# Mutations in a nanobody designed against a putative pterin-4-alpha-carbinolamine dehydratase

The target was a putative pterin-4-alpha-carbinolamine dehydratase from Pseudomonadota.

Target sequence: MDLILKTCEPCKGDISPLTRAEAQNYINKTPMWTLSEGSNRIRREFKFVDYISALKFVNHVGNLSEAEGHHPEITFGWGYVNIEIFTHKINGLHENDFILASKINKVYS

Starting nanobody (VHH), numbered sequentially along the chain: QVQLQESGGGLVQPGGSLRLSCAASGSIENAYLMGWYRQPPGKQREWVATINFLGKTKYADSVKGRFAISRDNAKNTVYLQMNDLKPEDTAVYYCNAKWAVSESWGQGTQVTVSS

Co-folded model of the target and the binder:
């Protein structure tokens, strides 16, 4: 049940994205992440004191994402990292998105 | 697979000091968290101190002010400086490192604080 204990599984392209209600239930398990307006993306901004700290975080998230086989969109600059997650095969949200979000939170904490 | 090896344990009198070392067989740069845990006789393993990838340290209340964790990435080594040791600090001390999807533990080093 704890998302941090799960691993991302390959997503079958024939499944429907999570509904708004389902996504809201998942987002409650991933503090500081927000649902997009269409409930088809999740996003979080992470704060840092400088560019090098943000870059280090980006590299850790990159290693995590590659190991999970599930990849976010990352934008960063001086003092910040913005991360957006969704599942491309279904153009929406899947449990994998929240599993990755929970693990990204652990890297930051 | 990165292997961890602790050293520096031993017998010391109350009030004494020890410095534990945890040498990694490979780079610790990609480890987001490193730490020390201990298992007192007949008790469960408990958290002692951690240091994250930004160098931020955290300590258990029981050791705060007496213990200091540090890391030397060039040497792939994490240290625990233990000062003002007390009999209740007697335990096997384990080094731990966390990567994105894996975790390593050392074999442990015995610290005994006794008069």
């Amino acid at each position: 049940m704890d998302l941090i204990l799960k691993t991302c599984e390959p997503c079958k392209g024939d499944i429907s994205p999570l509904t708004r209600a389902e996504a809201q239930n998942y987002i409650n398990k991933t503090p500081m992440w927000t649902l997009s307006e269409g409930s088809n993306r999740i996003r979080r901004e992470f704060k840092f004191v400088d560019y090098i700290s943000a870059l280090k975080f980006v590299n850790h998230v990159g290693n995590l994402s590659e190991a999970e086989g599930h990849h976010p969109e990352i934008t960063f600059g001086w003092g910040y990292v913005n991360i957006e997650i969704f599942t491309h095969k279904i153009n929406g949200l899947h449990e994998n998105d929240f599993i990755l979000a929970s693990k990204i939170n652990k890297v930051y904490s | 697979q990165v292997q961890l090896q602790e050293s520096g344990g031993g017998l010391v009198q109350p009030g004494g000091s020890l410095r534990l070392s945890c040498a990694a067989s490979g780079s610790i740069e990609n480890a987001y968290l490193m730490g020390w845990y201990r298992q007192p006789p007949g008790k469960q393993r408990e958290w002692v101190a951690t240091i994250n990838f930004l160098g931020k340290t955290k300590y258990a209340d029981s050791v705060k002010g007496r213990f200091a964790i540090s890391r030397d990435n060039a040497k792939n080594t994490v240290y625990l400086q233990m000062n003002d040791l007390k009999p209740e600090d007697t335990a096997v001390y384990y080094c731990n490192a966390k990567w994105a999807v894996s975790e390593s533990w050392g074999q442990g080093t015995q610290v005994t604080v006794s008069s």

All structures and binding outcomes described here were computed predictions, and none was measured.

Round 1. The mutation F53I, in CDR2 of the starting nanobody, was predicted to be harmful. Binder Phe53 had rested against Lys56, Phe57, His60 and Val107, all in helices of the target, whereas the isoleucine variant could not be placed with confidence. Isoleucine is also hydrophobic, so the loss suggested that the size or flat shape of the ring mattered.

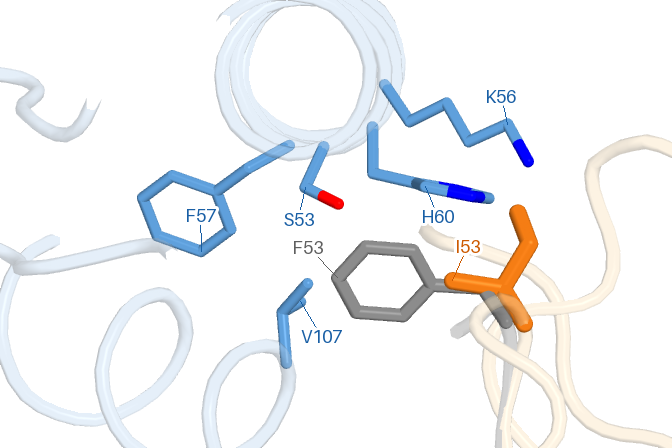
F53I laid onto the earlier design's pose, with the old side chain in gray, the new one in orange and target Ser53, Lys56, Phe57, His60 and Val107 in blue. Throughout, dashed lines are the polar contacts of just the one model drawn; the text counts only contacts that most of the models share.

Round 2. Y32H, in CDR1, was predicted to be harmless but brought no gain, and the starting design remained the current lead. Binder Tyr32 had lain against target His60, Lys106 and Val107, while histidine kept only the contact with Val107. A smaller aromatic ring apparently covered enough of this surface.

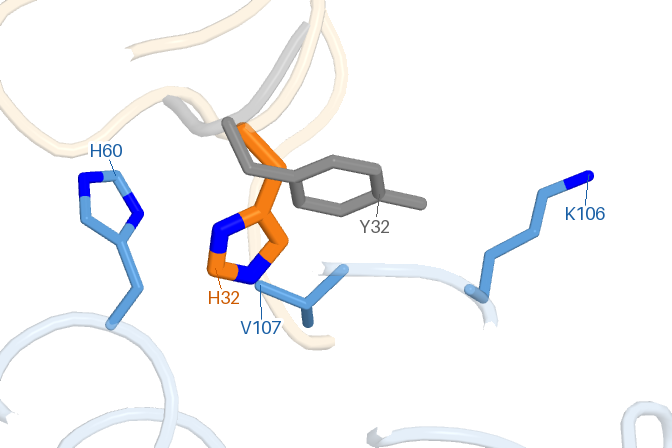
Y32H beside target His60, Lys106 and Val107.

Round 3. F53H was expected to hurt binding. The packing of binder Phe53 against target Lys56, Phe57, His60 and Val107 gave way to an uncertain arrangement of the two proteins. Histidine retains a flat ring but is smaller and more polar, which probably made it a poorer partner for the nonpolar parts of this patch.

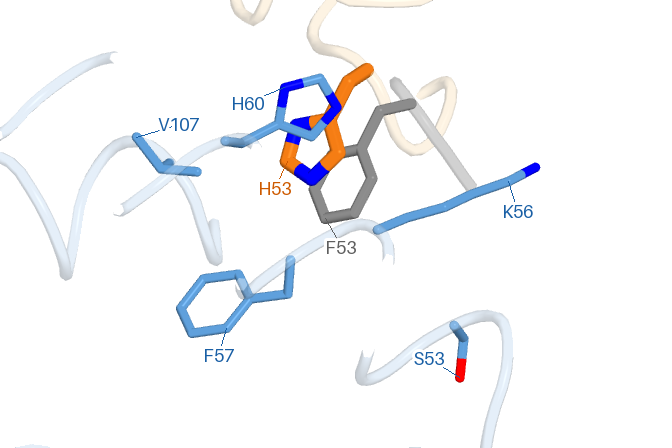
F53H with target Ser53, Lys56, Phe57, His60 and Val107.

Round 4. Together, A31S, F53L and L54T were predicted to destabilize the complex. In the current lead, binder Ala31 only grazed target His60, Phe53 occupied the patch around target Phe57, and Leu54 met target Phe48 and Ser53. No reliable binding geometry emerged for the variant. Reduced hydrophobic coverage by CDR2 was a plausible cause, although the effects of the mutations could not be separated.

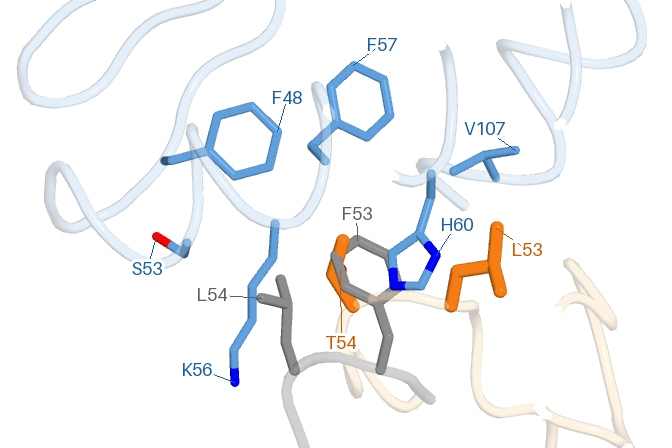
F53L and L54T among target Phe48, Ser53, Lys56, Phe57, His60 and Val107.

Round 5. The CDR2 mutation N52T was predicted to be harmful. Binder Asn52 had made only marginal contact with Ser109, in a target loop, yet the threonine variant had no dependable position on the target. So slight a contact did not explain the result. Asparagine may have helped shape the loop that presents binder Phe53 and Leu54.

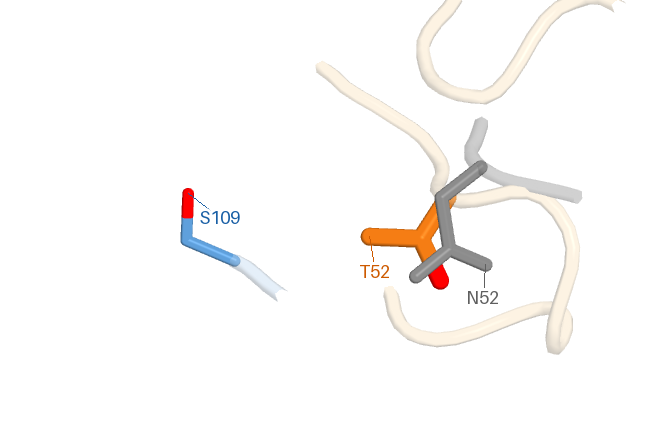
N52T next to target Ser109.

Round 6. L54D was expected to hurt. Binder Leu54 had leaned on target Phe48 and Ser53, and with aspartate in its place the binding mode became uncertain. A carboxylate is costly to remove from water, and the phenyl ring of target Phe48 would probably offer it little in return.

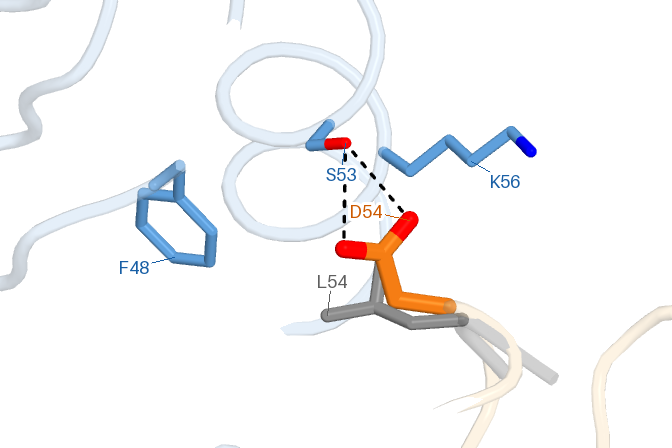
L54D near target Phe48, Ser53 and Lys56.

Round 7. With F53Q, the prediction was a less stable complex. The variant could not be positioned reliably, so no counterpart was established for the contacts of binder Phe53 with target Lys56, Phe57, His60 and Val107. Glutamine has reach, but its flexible, polar side chain presumably could not replace a broad nonpolar face. The starting design remained the current lead.

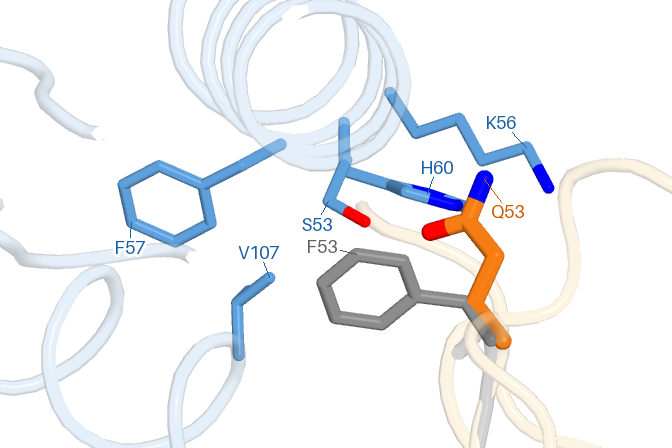
F53Q laid onto the earlier design's pose, with target Ser53, Lys56, Phe57, His60 and Val107.

Round 8. V101N, in CDR3, was predicted to be helpful and was carried forward in the current lead. Both the old valine and the new asparagine sat against target Ala67, so that contact did not account for the gain. An amide can form hydrogen bonds that a valine side chain cannot, which may have suited a site next to target Glu68.

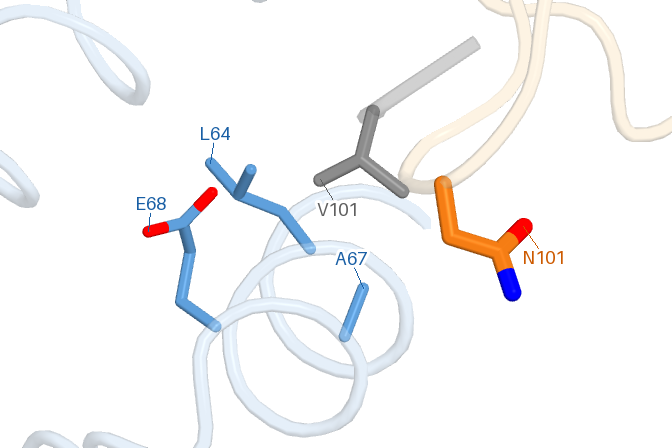
V101N alongside target Leu64, Ala67 and Glu68.

Round 9. The combination of L54D, K58N and N101T was predicted to destabilize the complex severely. Binder Leu54 had contacted target Phe48 and Ser53, binder Lys58 had brushed target Ser109, and binder Asn101 had met target Ala67. The variant gave no trustworthy pose. L54D had already been unfavorable alone and probably contributed, while the shares of the other mutations remained unknown.

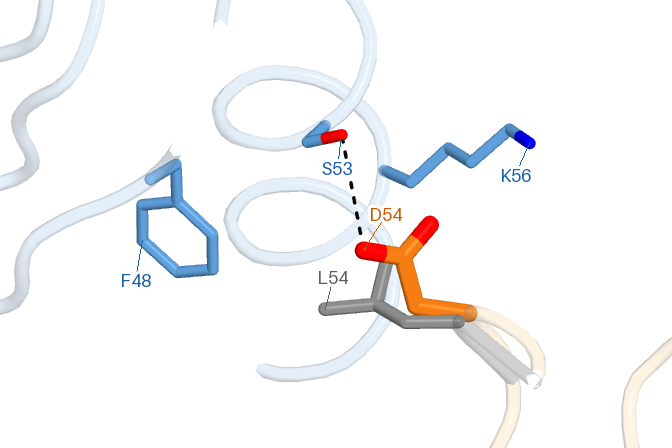
The L54D mutation of this round, with target Phe48, Ser53 and Lys56.

Round 10. E29V, Y32H and A100Y, made together, were expected to hurt. Beforehand, binder Glu29 lay at the fringe of target His60, binder Tyr32 contacted target His60 and Val107, and binder Ala100 in CDR3 fitted against target Asn63 and Leu64. Afterward, the nanobody's placement was uncertain. Since Y32H had been tolerated in the starting design, crowding by the much larger Tyr100 was a reasonable suspect, but that mutation was not isolated.

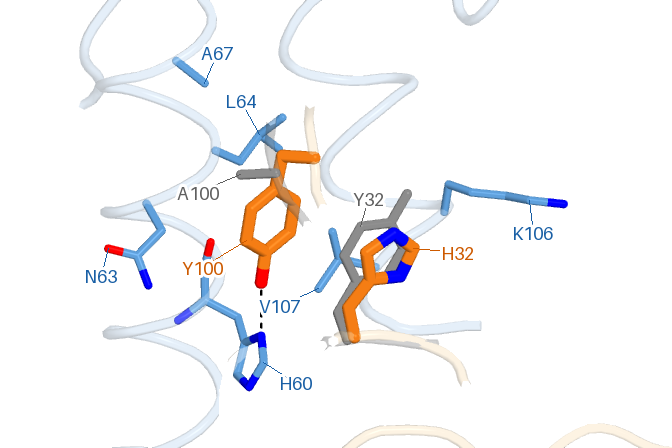
A100Y and Y32H with target His60, Asn63, Leu64, Ala67, Lys106 and Val107.

Round 11. Y32W was predicted to be neutral and was not retained. Tryptophan preserved the contacts of binder Tyr32 with target His60 and Val107 and also reached target Lys106. Elsewhere, binder Ala100 lost its contact with target Leu64. The larger ring appeared to fit, with its wider coverage perhaps offset by the loss in CDR3.

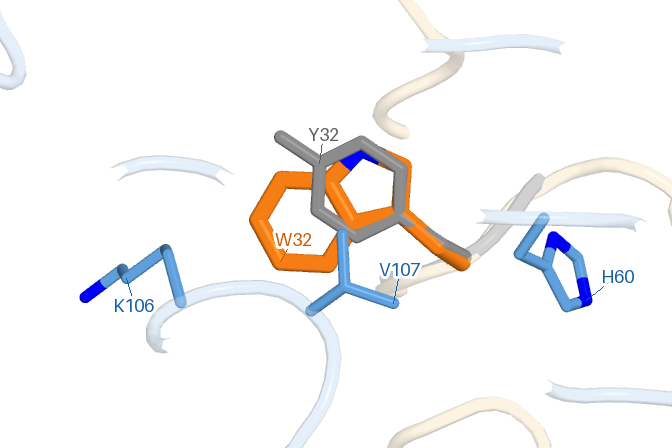
Y32W beside target His60, Lys106 and Val107.

Round 12. F53S was predicted to be very harmful. Serine removed the ring that had spanned target Lys56, Phe57, His60 and Val107, and no convincing bound arrangement was found. A short, polar side chain would leave most of that surface uncovered, consistent with a need for a large hydrophobic ring at binder position 53.

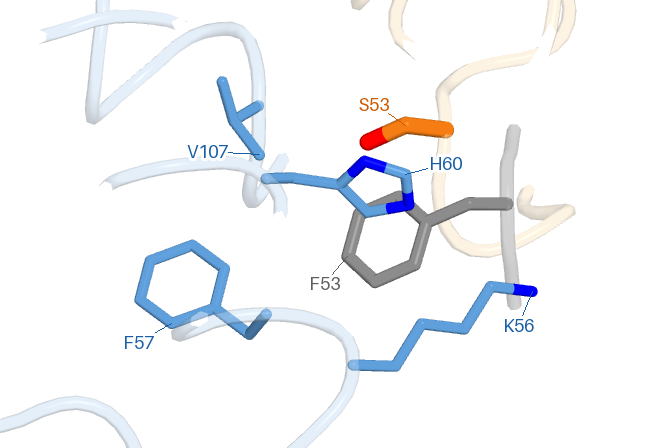
F53S with target Lys56, Phe57, His60 and Val107.

Round 13. The CDR1 mutation N30L was predicted to stabilize the complex, and it joined V101N in the current lead. Binder Asn30 had only skimmed target His60, whereas leucine settled against target Asn59, His60 and Asn63. The backbone of binder Glu29 also gained a hydrogen bond to target His60, although binder Tyr32 lost its packing with that histidine and binder Ala100 drew away from target Asn63. A nonpolar residue here may have seated CDR1 more favorably.

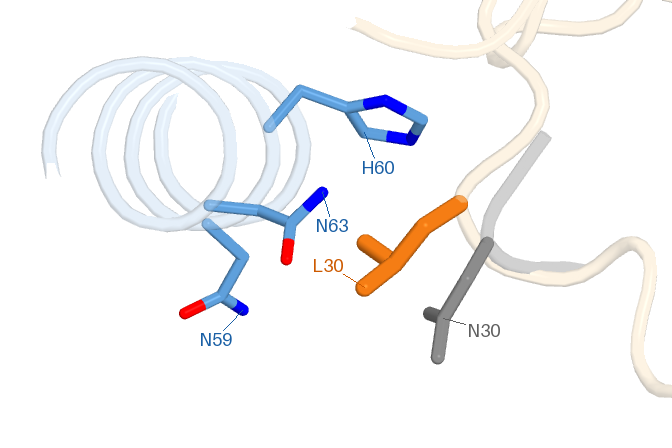
N30L near target Asn59, His60 and Asn63.

Round 14. Y32W, now in the Leu30 background, was expected neither to help nor to hurt, and the current lead was kept. Binder Tyr32 had contacted target Lys106 and Val107, and tryptophan added His60. Target Asn63 meanwhile exchanged partners, gaining binder Ala100 and losing binder Leu30. The contacts seemed to have been redistributed without a net benefit.

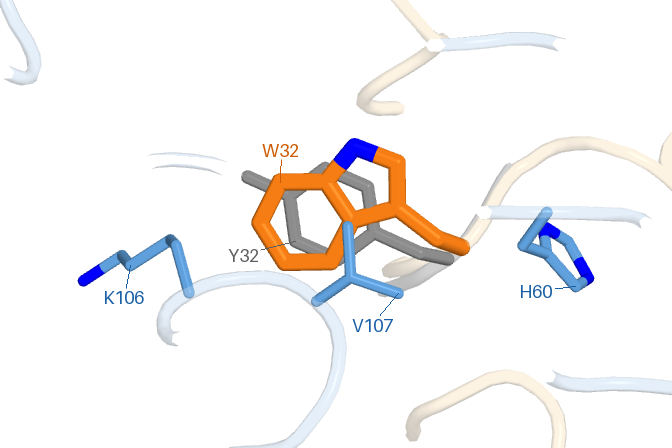
Y32W in the Leu30 background, with target His60, Lys106 and Val107.

Round 15. A100M was expected to hurt badly. The methyl group of binder Ala100 had been tucked against target Leu64, and the methionine variant lacked a credible position on the target. Because methionine is also nonpolar, size was the likelier problem. CDR3 may have approached the helix too closely to admit a long side chain, a reading that also fitted the Tyr100 variant of round 10.

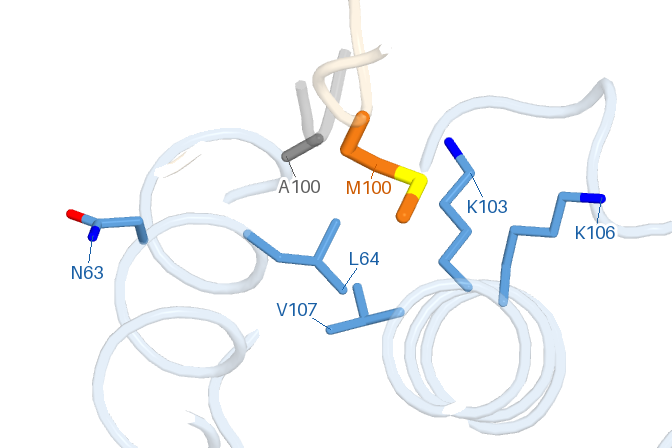
A100M among target Asn63, Leu64, Lys103, Lys106 and Val107.

Round 16. L30V was predicted to be very helpful, giving a current lead with Val30 and Asn101. Binder Leu30 had lain against target Asn59, His60 and Asn63, but valine made only glancing contact with His60. Packing was gained between binder Tyr32 and target His60, binder Lys98 and target Lys106, and binder Ala100 and target Asn63. The backbone hydrogen bond from binder Glu29 to target His60 disappeared, as did the contacts of binder Leu54 with target Lys56 and of binder Ala100 with target Leu64. Valine's own contacts did not explain so large a gain, which may instead have come from a resettling of the loops.

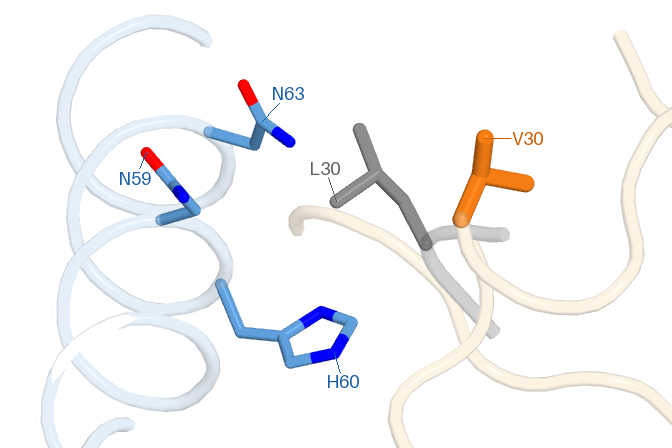
L30V near target Asn59, His60 and Asn63.

Round 17. V30L, A31M and Y32W were jointly predicted to stabilize the complex, and all were carried into the current lead. Binder residues 30 and 31 scarcely reached target His60 either before or after. Trp32 kept the tyrosine's contacts with target His60 and Val107 and added target Lys106, which binder Lys98 relinquished. No single mutation could be credited. Y32W alone had been neutral and V30L reversed a large gain, so the benefit may have depended on Met31 or on the combination.

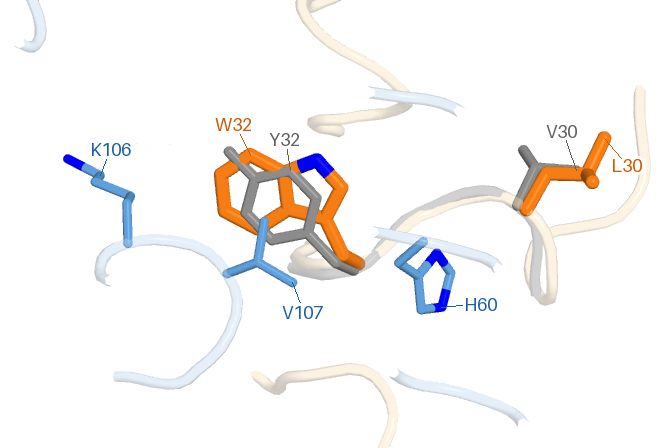
Y32W and V30L with target His60, Lys106 and Val107.

Round 18. W32G was predicted to destabilize the complex greatly and was discarded. The indole of binder Trp32 had covered target His60, Lys106 and Val107, and without it the nanobody could not be placed reliably. Glycine offers no side chain for packing and may also have loosened CDR1.

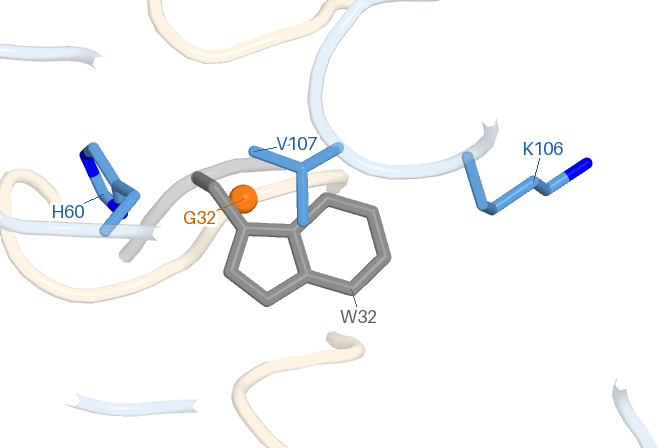
W32G beside target His60, Lys106 and Val107.

The best design overall came from round 17. It differed from the start by N30L, A31M, Y32W and V101N, was predicted to form a far more stable complex, and had a confidently modelled interface.

Final sequence: QVQLQESGGGLVQPGGSLRLSCAASGSIELMWLMGWYRQPPGKQREWVATINFLGKTKYADSVKGRFAISRDNAKNTVYLQMNDLKPEDTAVYYCNAKWANSESWGQGTQVTVSS

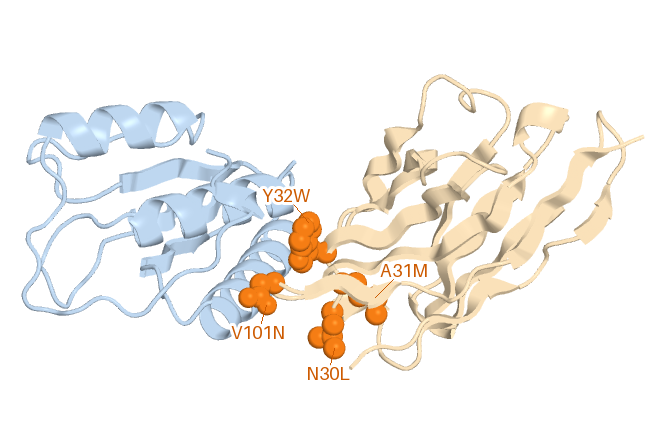
The whole final complex, with the target in pale blue, the binder in pale orange and the side chains that differ from the start as orange spheres.

Against this target, the predictions favored a hydrophobic anchor in CDR2. Binder Phe53 covered target Lys56, Phe57, His60 and Val107, and isoleucine, histidine, glutamine and especially serine all fared worse there. Next to it, nonpolar Leu54 suited target Phe48 and Ser53, while asparagine was preferred to threonine at binder position 52 despite making little contact.

In CDR1, the predictions favored an aromatic residue at position 32, where the final tryptophan met target His60, Lys106 and Val107. Histidine and tryptophan each matched tyrosine as single mutations. At binder position 30, leucine improved on asparagine and valine improved greatly on leucine, although the best design combined Leu30 with Met31 and Trp32. These neighbors were therefore best judged together, and more direct contact did not always mean stronger predicted binding.

In CDR3, the favored pattern was a small residue followed by a polar amide. In the final model, binder Ala100 sat against target Asn63, and binder Asn101 contacted target Ala67 and Glu68, forming a hydrogen bond with the glutamate. The predictions argued against replacing the phenyl ring at binder position 53, placing a negative charge at 54, removing the ring at 32 or adding bulk at 100.